User: The target is a bacterial Clan AA aspartic protease.

Target sequence: MDDIYVPIIVENYRDRLLTENGYLEPENIRSEKVRVLADSGSTMLVLPQDLIERLGLIIKKDKVIVTYADERKEERPVAGTLTVRVGDRSMETDCVVNPPTSEPLLGQIILERLDLLVDCKEGKLIPRPEWPYLPMLKLK

Starting nanobody: QVQLQESGGGLVQAGGSLRLSCAASGSSIEDLDIGWYRQAPGKQREFVAISYGEYSNYAGSVKGRFTISRDNAKNTVYLQMNSLEPEDTAVYYCNVIIDKTVYWGQGTQVTVSA

Folding the sequences together gives this model.
Amino acid sequence: MDDIYVPIIVENYRDRLLTENGYLEPENIRSEKVRVLADSGSTMLVLPQDLIERLGLIIKKDKVIVTYADERKEERPVAGTLTVRVGDRSMETDCVVNPPTSEPLLGQIILERLDLLVDCKEGKLIPRPEWPYLPMLKLK
Amino acid sequence: QVQLQESGGGLVQAGGSLRLSCAASGSSIEDLDIGWYRQAPGKQREFVAISYGEYSNYAGSVKGRFTISRDNAKNTVYLQMNSLEPEDTAVYYCNVIIDKTVYWGQGTQVTVSA
């Protein structure tokens, strides 16, 4: 299966909140367009540290354990809060901090929350065909 | 409800230094992000620096000249401003966001003369 790269917009949620309350002009929201690897094998959004710093996100003291295919485990910092926009769908989230210039990953939590499916034939993310207007989520 | 009070502003010559304080009451700052912003006359409010725990981040225009720090025991965040330039002249505000509500201080004037 070929890798699927998706354009997303990530932005500083703190800036967004200040703008909504009239304290910051919209052009001053720190925001980046990013091509990310859609990776249903990853749990979270994963971003390189240099992007996180340009966005002005807070790197938290809380950490997560990441597990690799060979069962190695590492601690990684978490950063946030950011808004992720994929097409016309968006959510607020934290992300895992990877080394500078590493490849961004769009993980399963984002795909499920936005209810986006990987279309391997067309190499893109698509909404659920039977109800494409809004995300369809399970409550259990 | 949290209240913030800035202090330490004043008039300084270019190349000089000032230290601003943002004292909080009504809530501990230990688990809060405290941001510094500034607004010059006729200009938009802009980000200066943010502190959360040991983490800090700065606007590009002040990086290397300004240092943010905190003293949890005094419930206070500081902004050390070195190598001040006339372009740093502004009212400086601190803020905190709690449950999506933004709380601002009243601001402190910093004036840098040539």

Expert: Every structure and binding outcome here is predicted rather than measured.

User: What is the expected affinity change for the nanobody mutant Glu54 to Asp plus Tyr55 to Arg?

Expert: A predicted decrease. In the starting template, Tyr55 lies against target Leu57, Ile58 and Ile59 and hydrogen-bonds to the Leu57 backbone, while binder Glu54 has no steady partner. The mutant cannot be placed confidently, so lost ring packing is only a possible cause.

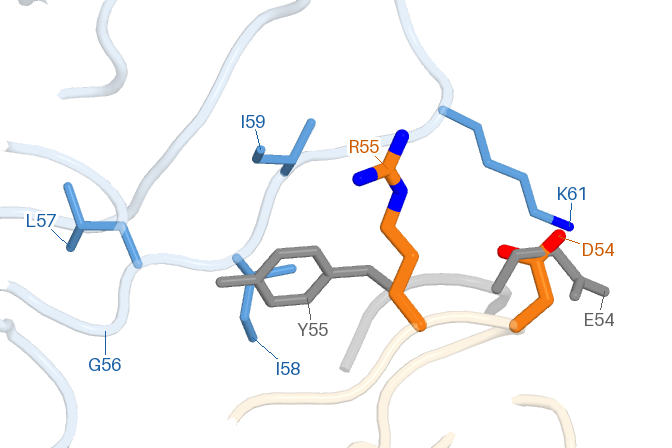
Tyr55 to Arg and Glu54 to Asp near target Leu57, Ile58 and Ile59, with old side chains gray, new ones orange and target residues blue. In every panel, a dashed line is a polar contact in that particular model; the discussion ignores those that don't recur across predictions.

User: Suppose Tyr52 goes to Phe and Tyr55 to Leu. Would that be an upgrade?

Expert: No, a large predicted downgrade. Binder Tyr52 normally rests on target Ile58 and Lys60. Both tyrosines lose their hydroxyls and position 55 loses its ring, but no reliable pose shows which loss matters.

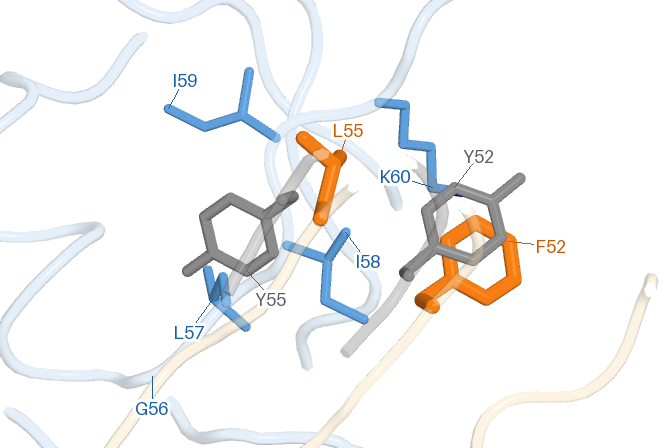
Tyr55 to Leu and Tyr52 to Phe beside target Leu57 through Lys60.

User: Good or bad for binding: Gly35 to Asp with Val102 to Phe?

Expert: Very bad, as modelled. The template's Gly35 grazes target Arg14, and its Val102 meets target Leu18 and Tyr23. Larger side chains may crowd this helical patch, though their placement is uncertain.

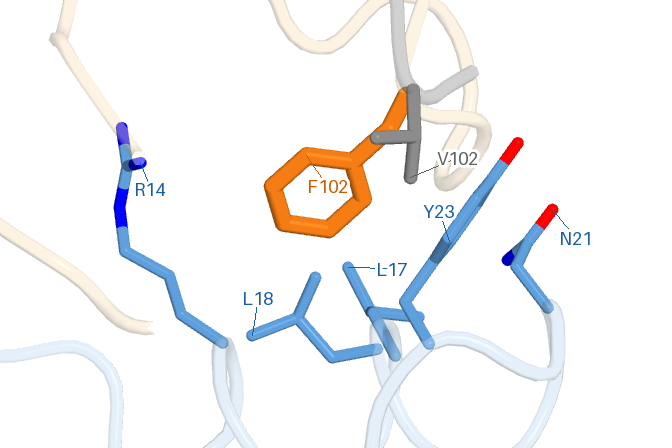
Val102 to Phe near target Leu18 and Tyr23.

User: How should affinity change with Tyr52 to Ala and Tyr55 to Phe?

Expert: It is predicted to fall. Both tyrosines touch target Ile58; the mutations remove one ring and both hydroxyls. That may loosen the grip, but the new contacts are unresolved.

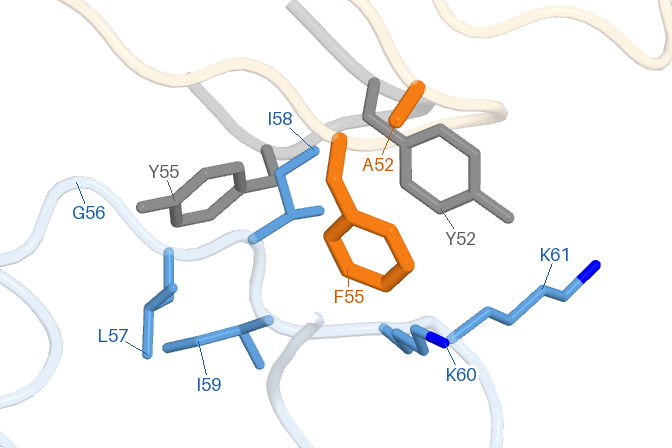
Tyr55 to Phe and Tyr52 to Ala along target Gly56 through Lys61.

User: Would Glu54 to Phe with Ile97 to Met be an upgrade?

Expert: No, a steep computed downgrade, with no dependable pose. The template's Ile97 sits against target Arg14 and Leu17. Flexible methionine may fit there less well, although the binder's new Phe54 could also be responsible.

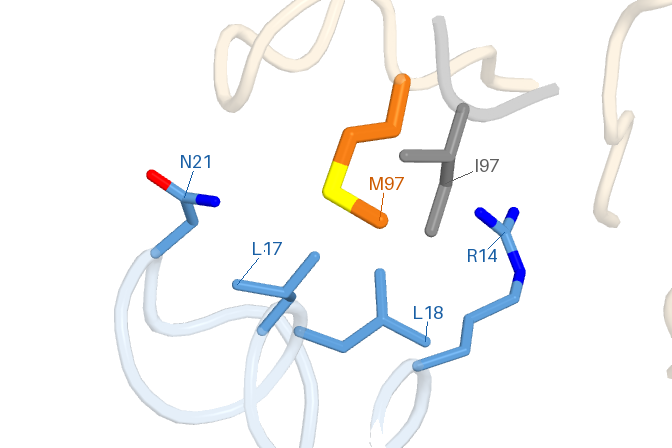
Ile97 to Met near target Arg14 and Leu17.

User: Is Asp33 to Val with Lys100 to Tyr good or bad?

Expert: Very bad for predicted binding. Binder Asp33 forms a salt bridge with target Arg14 and touches Ile58, while binder Lys100 leans on target Leu17. Both charges disappear, but without a trustworthy pose the cause stays open.

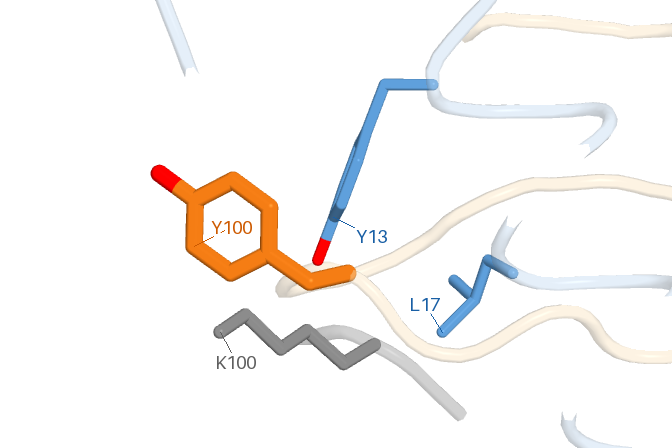
Lys100 to Tyr, overlaid on the template's pose, near target Tyr13 and Leu17.

User: What affinity change is expected from Tyr55 to Asp and Lys100 to Ser?

Expert: A large predicted decrease. These short polar side chains probably cannot replace tyrosine's packing on target Leu57 through Ile59 or lysine's on target Leu17. No clear binding arrangement emerges to confirm that.

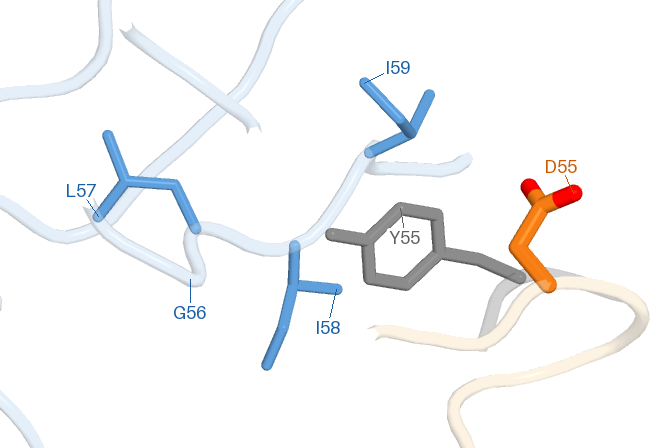
Tyr55 to Asp beside target Leu57, Ile58 and Ile59.

User: Suppose Glu54 goes to Trp and Asn57 to Lys. An upgrade?

Expert: No, a major downgrade in the prediction. Binder Asn57 hydrogen-bonds to the backbone of target Glu53. Lysine might break that bond, or tryptophan might be too bulky; the mutant's position is too uncertain to tell.

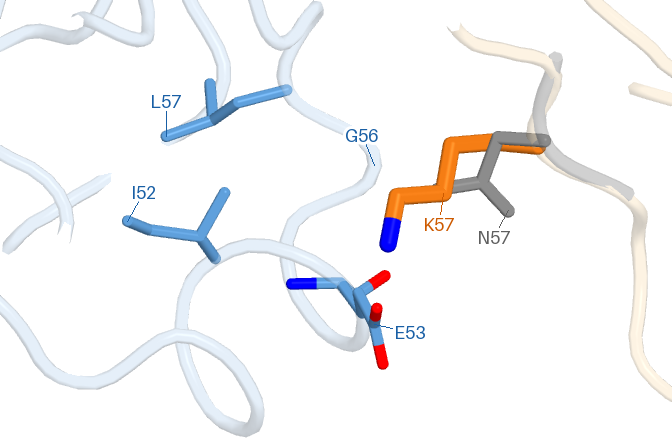
Asn57 to Lys, overlaid on the template's pose, near target Glu53 and Gly56.

User: Good or bad: Ile97 to Leu with Lys100 to Tyr?

Expert: Very bad, by prediction. Both original residues contact target Leu17, and the mutant finds no convincing pose. The replacements offer plenty of nonpolar surface, which suggests that hydrophobicity alone does not satisfy this helix.

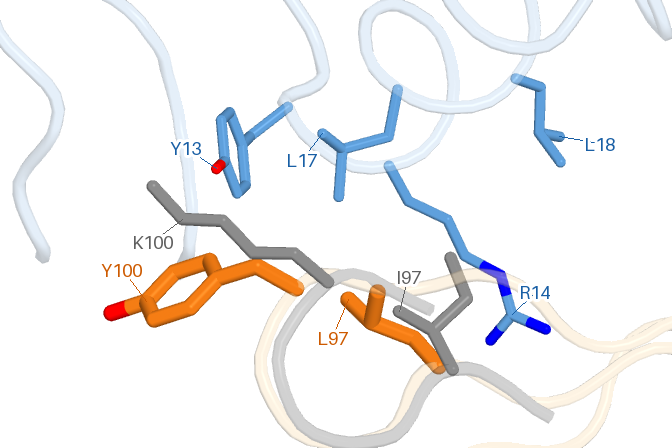
Ile97 to Leu and Lys100 to Tyr near target Tyr13, Arg14 and Leu17.

User: What should Glu54 to Arg with Tyr55 to Phe do to affinity?

Expert: Lower it sharply, as computed. Phenylalanine lacks a hydroxyl to offer the target's Leu57 backbone, and arginine may bring positive charge near target Lys61. Both explanations are tentative because the docking is unreliable.

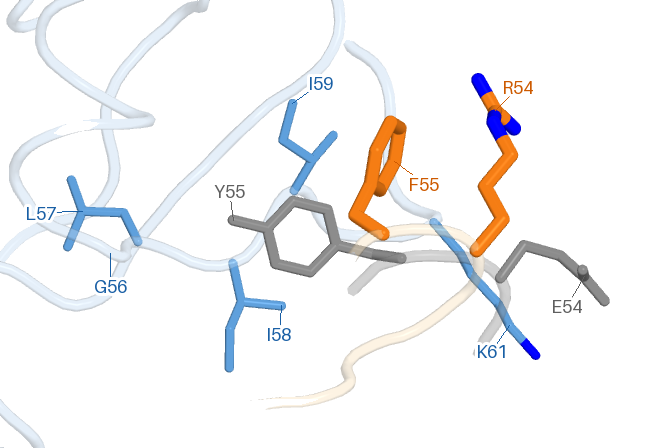
Tyr55 to Phe and Glu54 to Arg near target Leu57 and Lys61.

User: Would Asp33 to Asn with Tyr52 to Pro be an upgrade?

Expert: No, more of a wash in the prediction, so the template stays. Both positions still touch target Ile58, but the salt bridge to target Arg14 and the packing on Lys60 disappear. The contacts do not explain why this is tolerated.

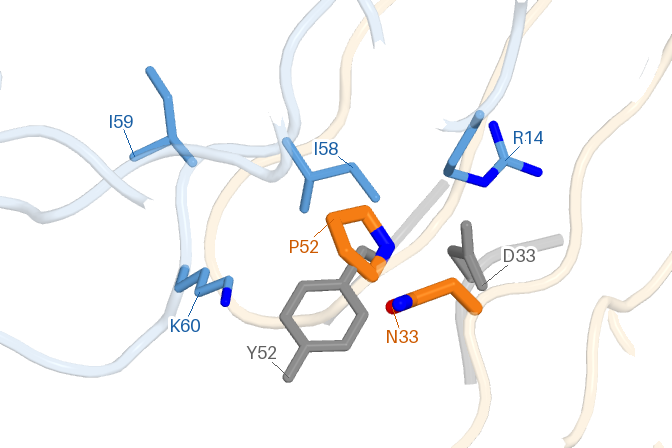
Tyr52 to Pro and Asp33 to Asn near target Arg14, Ile58 and Lys60.

User: Good or bad for binding: Tyr52 to His with Ile97 to Ala?

Expert: Bad, as modelled, and the pose is unsettled. Alanine probably gives up isoleucine's packing against target Arg14 and Leu17. Whether histidine keeps tyrosine's contacts with target Ile58 and Lys60 is unknown.

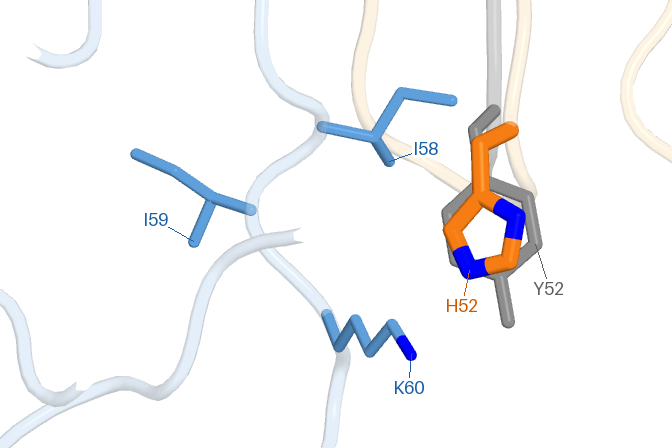
Tyr52 to His beside target Ile58 and Lys60.

User: What is the expected affinity change for Asp33 to Glu plus Glu54 to Asp?

Expert: A predicted increase, making this the new template. Binder Glu33 keeps the salt bridge to target Arg14 and adds a backbone hydrogen bond with it, perhaps through its longer reach. It leaves target Ile58, and binder Asn57 loses its bond to target Glu53. Binder position 54 still lacks a steady partner, though its contribution cannot be separated.

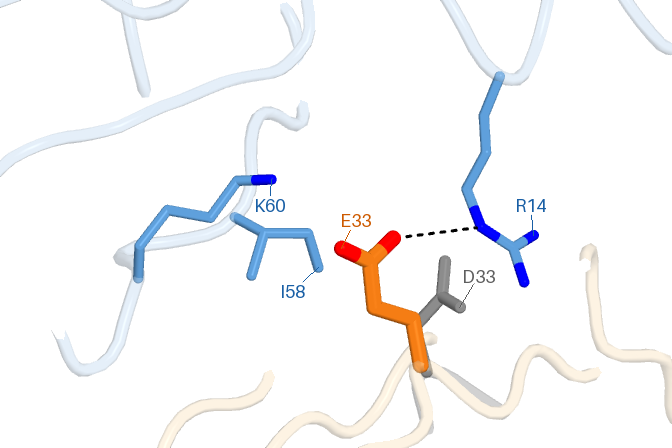
Asp33 to Glu near target Arg14 and Ile58.

User: Suppose Asp31 goes to Gly and Tyr55 to Arg. Is that an upgrade?

Expert: No, a predicted downgrade. Glycine drops the template's salt bridge to target Lys61. Arginine bonds to the target's Ile59 backbone but surrenders tyrosine's packing and its bond to target Leu57, and binder Lys100 leaves target Leu17. New contacts, including a salt bridge from binder Asp54 to target Lys61, apparently do not compensate.

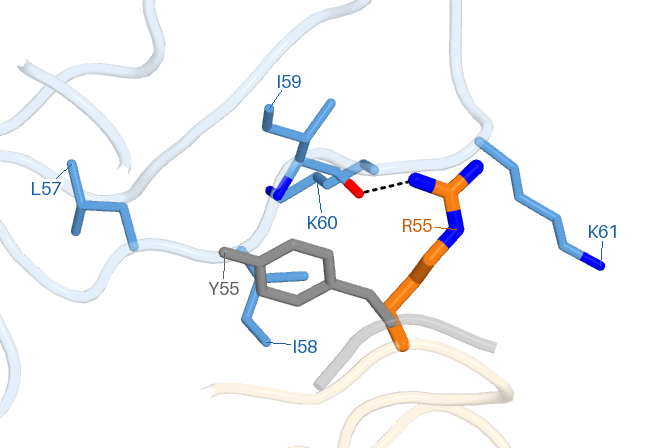
Tyr55 to Arg along target Leu57 through Lys61.

User: Is Val96 to Thr with Asp99 to Asn good or bad?

Expert: Good for predicted binding, and both mutations join the template. Before and after, binder position 96 only brushes target Arg14 and position 99 has no stable contact. Binder Asn57 regains its bond to the target's Glu53 backbone, so the benefit may be indirect.

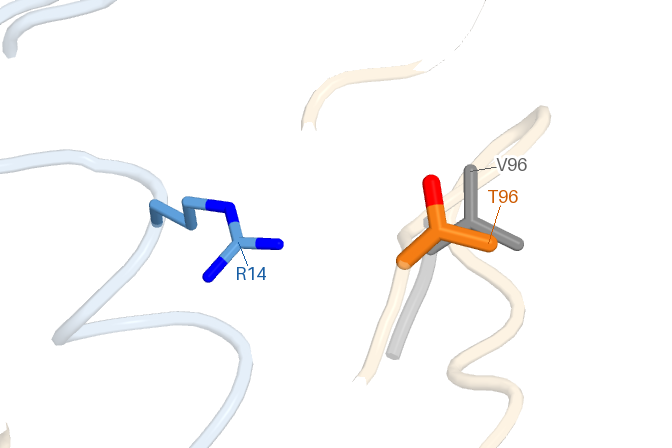
Val96 to Thr near target Arg14.

User: How should affinity respond to Tyr55 to Arg with Val102 to Ile?

Expert: With a computed decrease, leaving the template unchanged. Isoleucine keeps target Leu18 and Tyr23 and adds Leu17 and Asn21. However, arginine again trades tyrosine's contacts for a bond to the target's Ile59 backbone, and binder Glu30 and Gln44 lose hydrogen bonds. Those losses may outweigh the added packing.

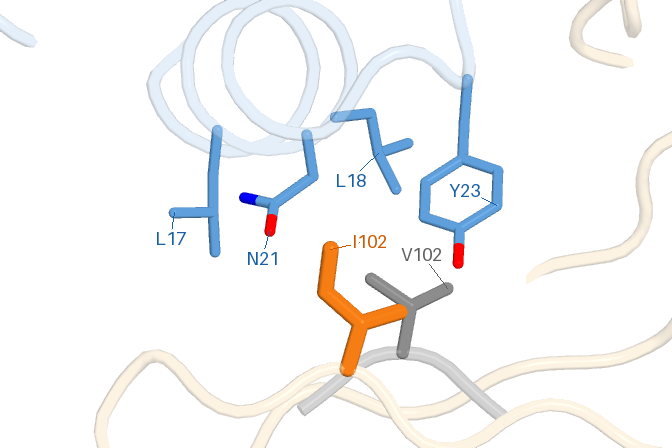
Val102 to Ile among target Leu17, Leu18, Asn21 and Tyr23.

User: Would Tyr52 to Asn with Lys100 to Arg be an upgrade?

Expert: Yes, a predicted upgrade, and both are kept. Asparagine retains the template's packing on target Ile58 and Lys61 and adds backbone hydrogen bonds with Ile59 and Lys61. Arginine exchanges lysine's contact with target Leu17 for a hydrogen bond to Tyr13 and a salt bridge with Glu92. These polar links plausibly outweigh losses nearby, including binder Tyr55's contacts with target Leu57 and Ile58.

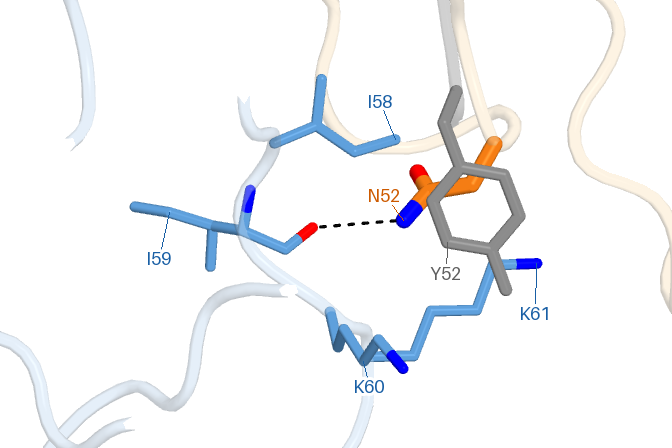
Tyr52 to Asn beside target Ile58, Ile59 and Lys61.

User: Which design is best overall?

Expert: The one carrying Asp33 to Glu, Tyr52 to Asn, Glu54 to Asp, Val96 to Thr, Asp99 to Asn and Lys100 to Arg. Its predicted binding is far better than the starting nanobody's, with moderate confidence in the interface.

Its sequence: QVQLQESGGGLVQAGGSLRLSCAASGSSIEDLEIGWYRQAPGKQREFVAISNGDYSNYAGSVKGRFTISRDNAKNTVYLQMNSLEPEDTAVYYCNTIINRTVYWGQGTQVTVSA

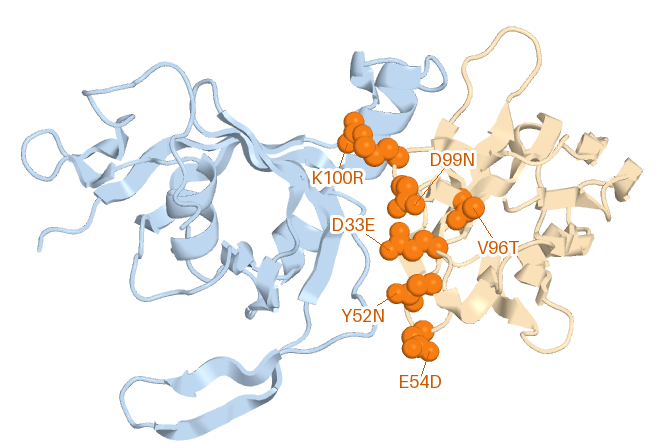
The final complex, with the target pale blue, the binder pale orange and the mutated side chains as orange spheres.

User: What does this target want from a binder?

Expert: The predictions favor surrounding target Arg14 with an acidic side chain at binder position 33, hydrogen bonds from Tyr37 and Asn95, and nonpolar packing from Ile50 and Ile97. Binder Ile97, Val102 and Trp104 cover target Leu17, Leu18 and Tyr23 respectively, while a long, basic Arg100 reaches target Tyr13 and Glu92. Along the target's Gly56 to Lys61 loop, they favor backbone-bonding asparagines at binder positions 52 and 57, with Tyr55 supplying packing.

They disfavor every mutant that replaces binder Tyr55 or Ile97, or puts an aromatic residue at binder position 54, 100 or 102. Because the mutations all come in pairs, these preferences for individual positions remain inferences.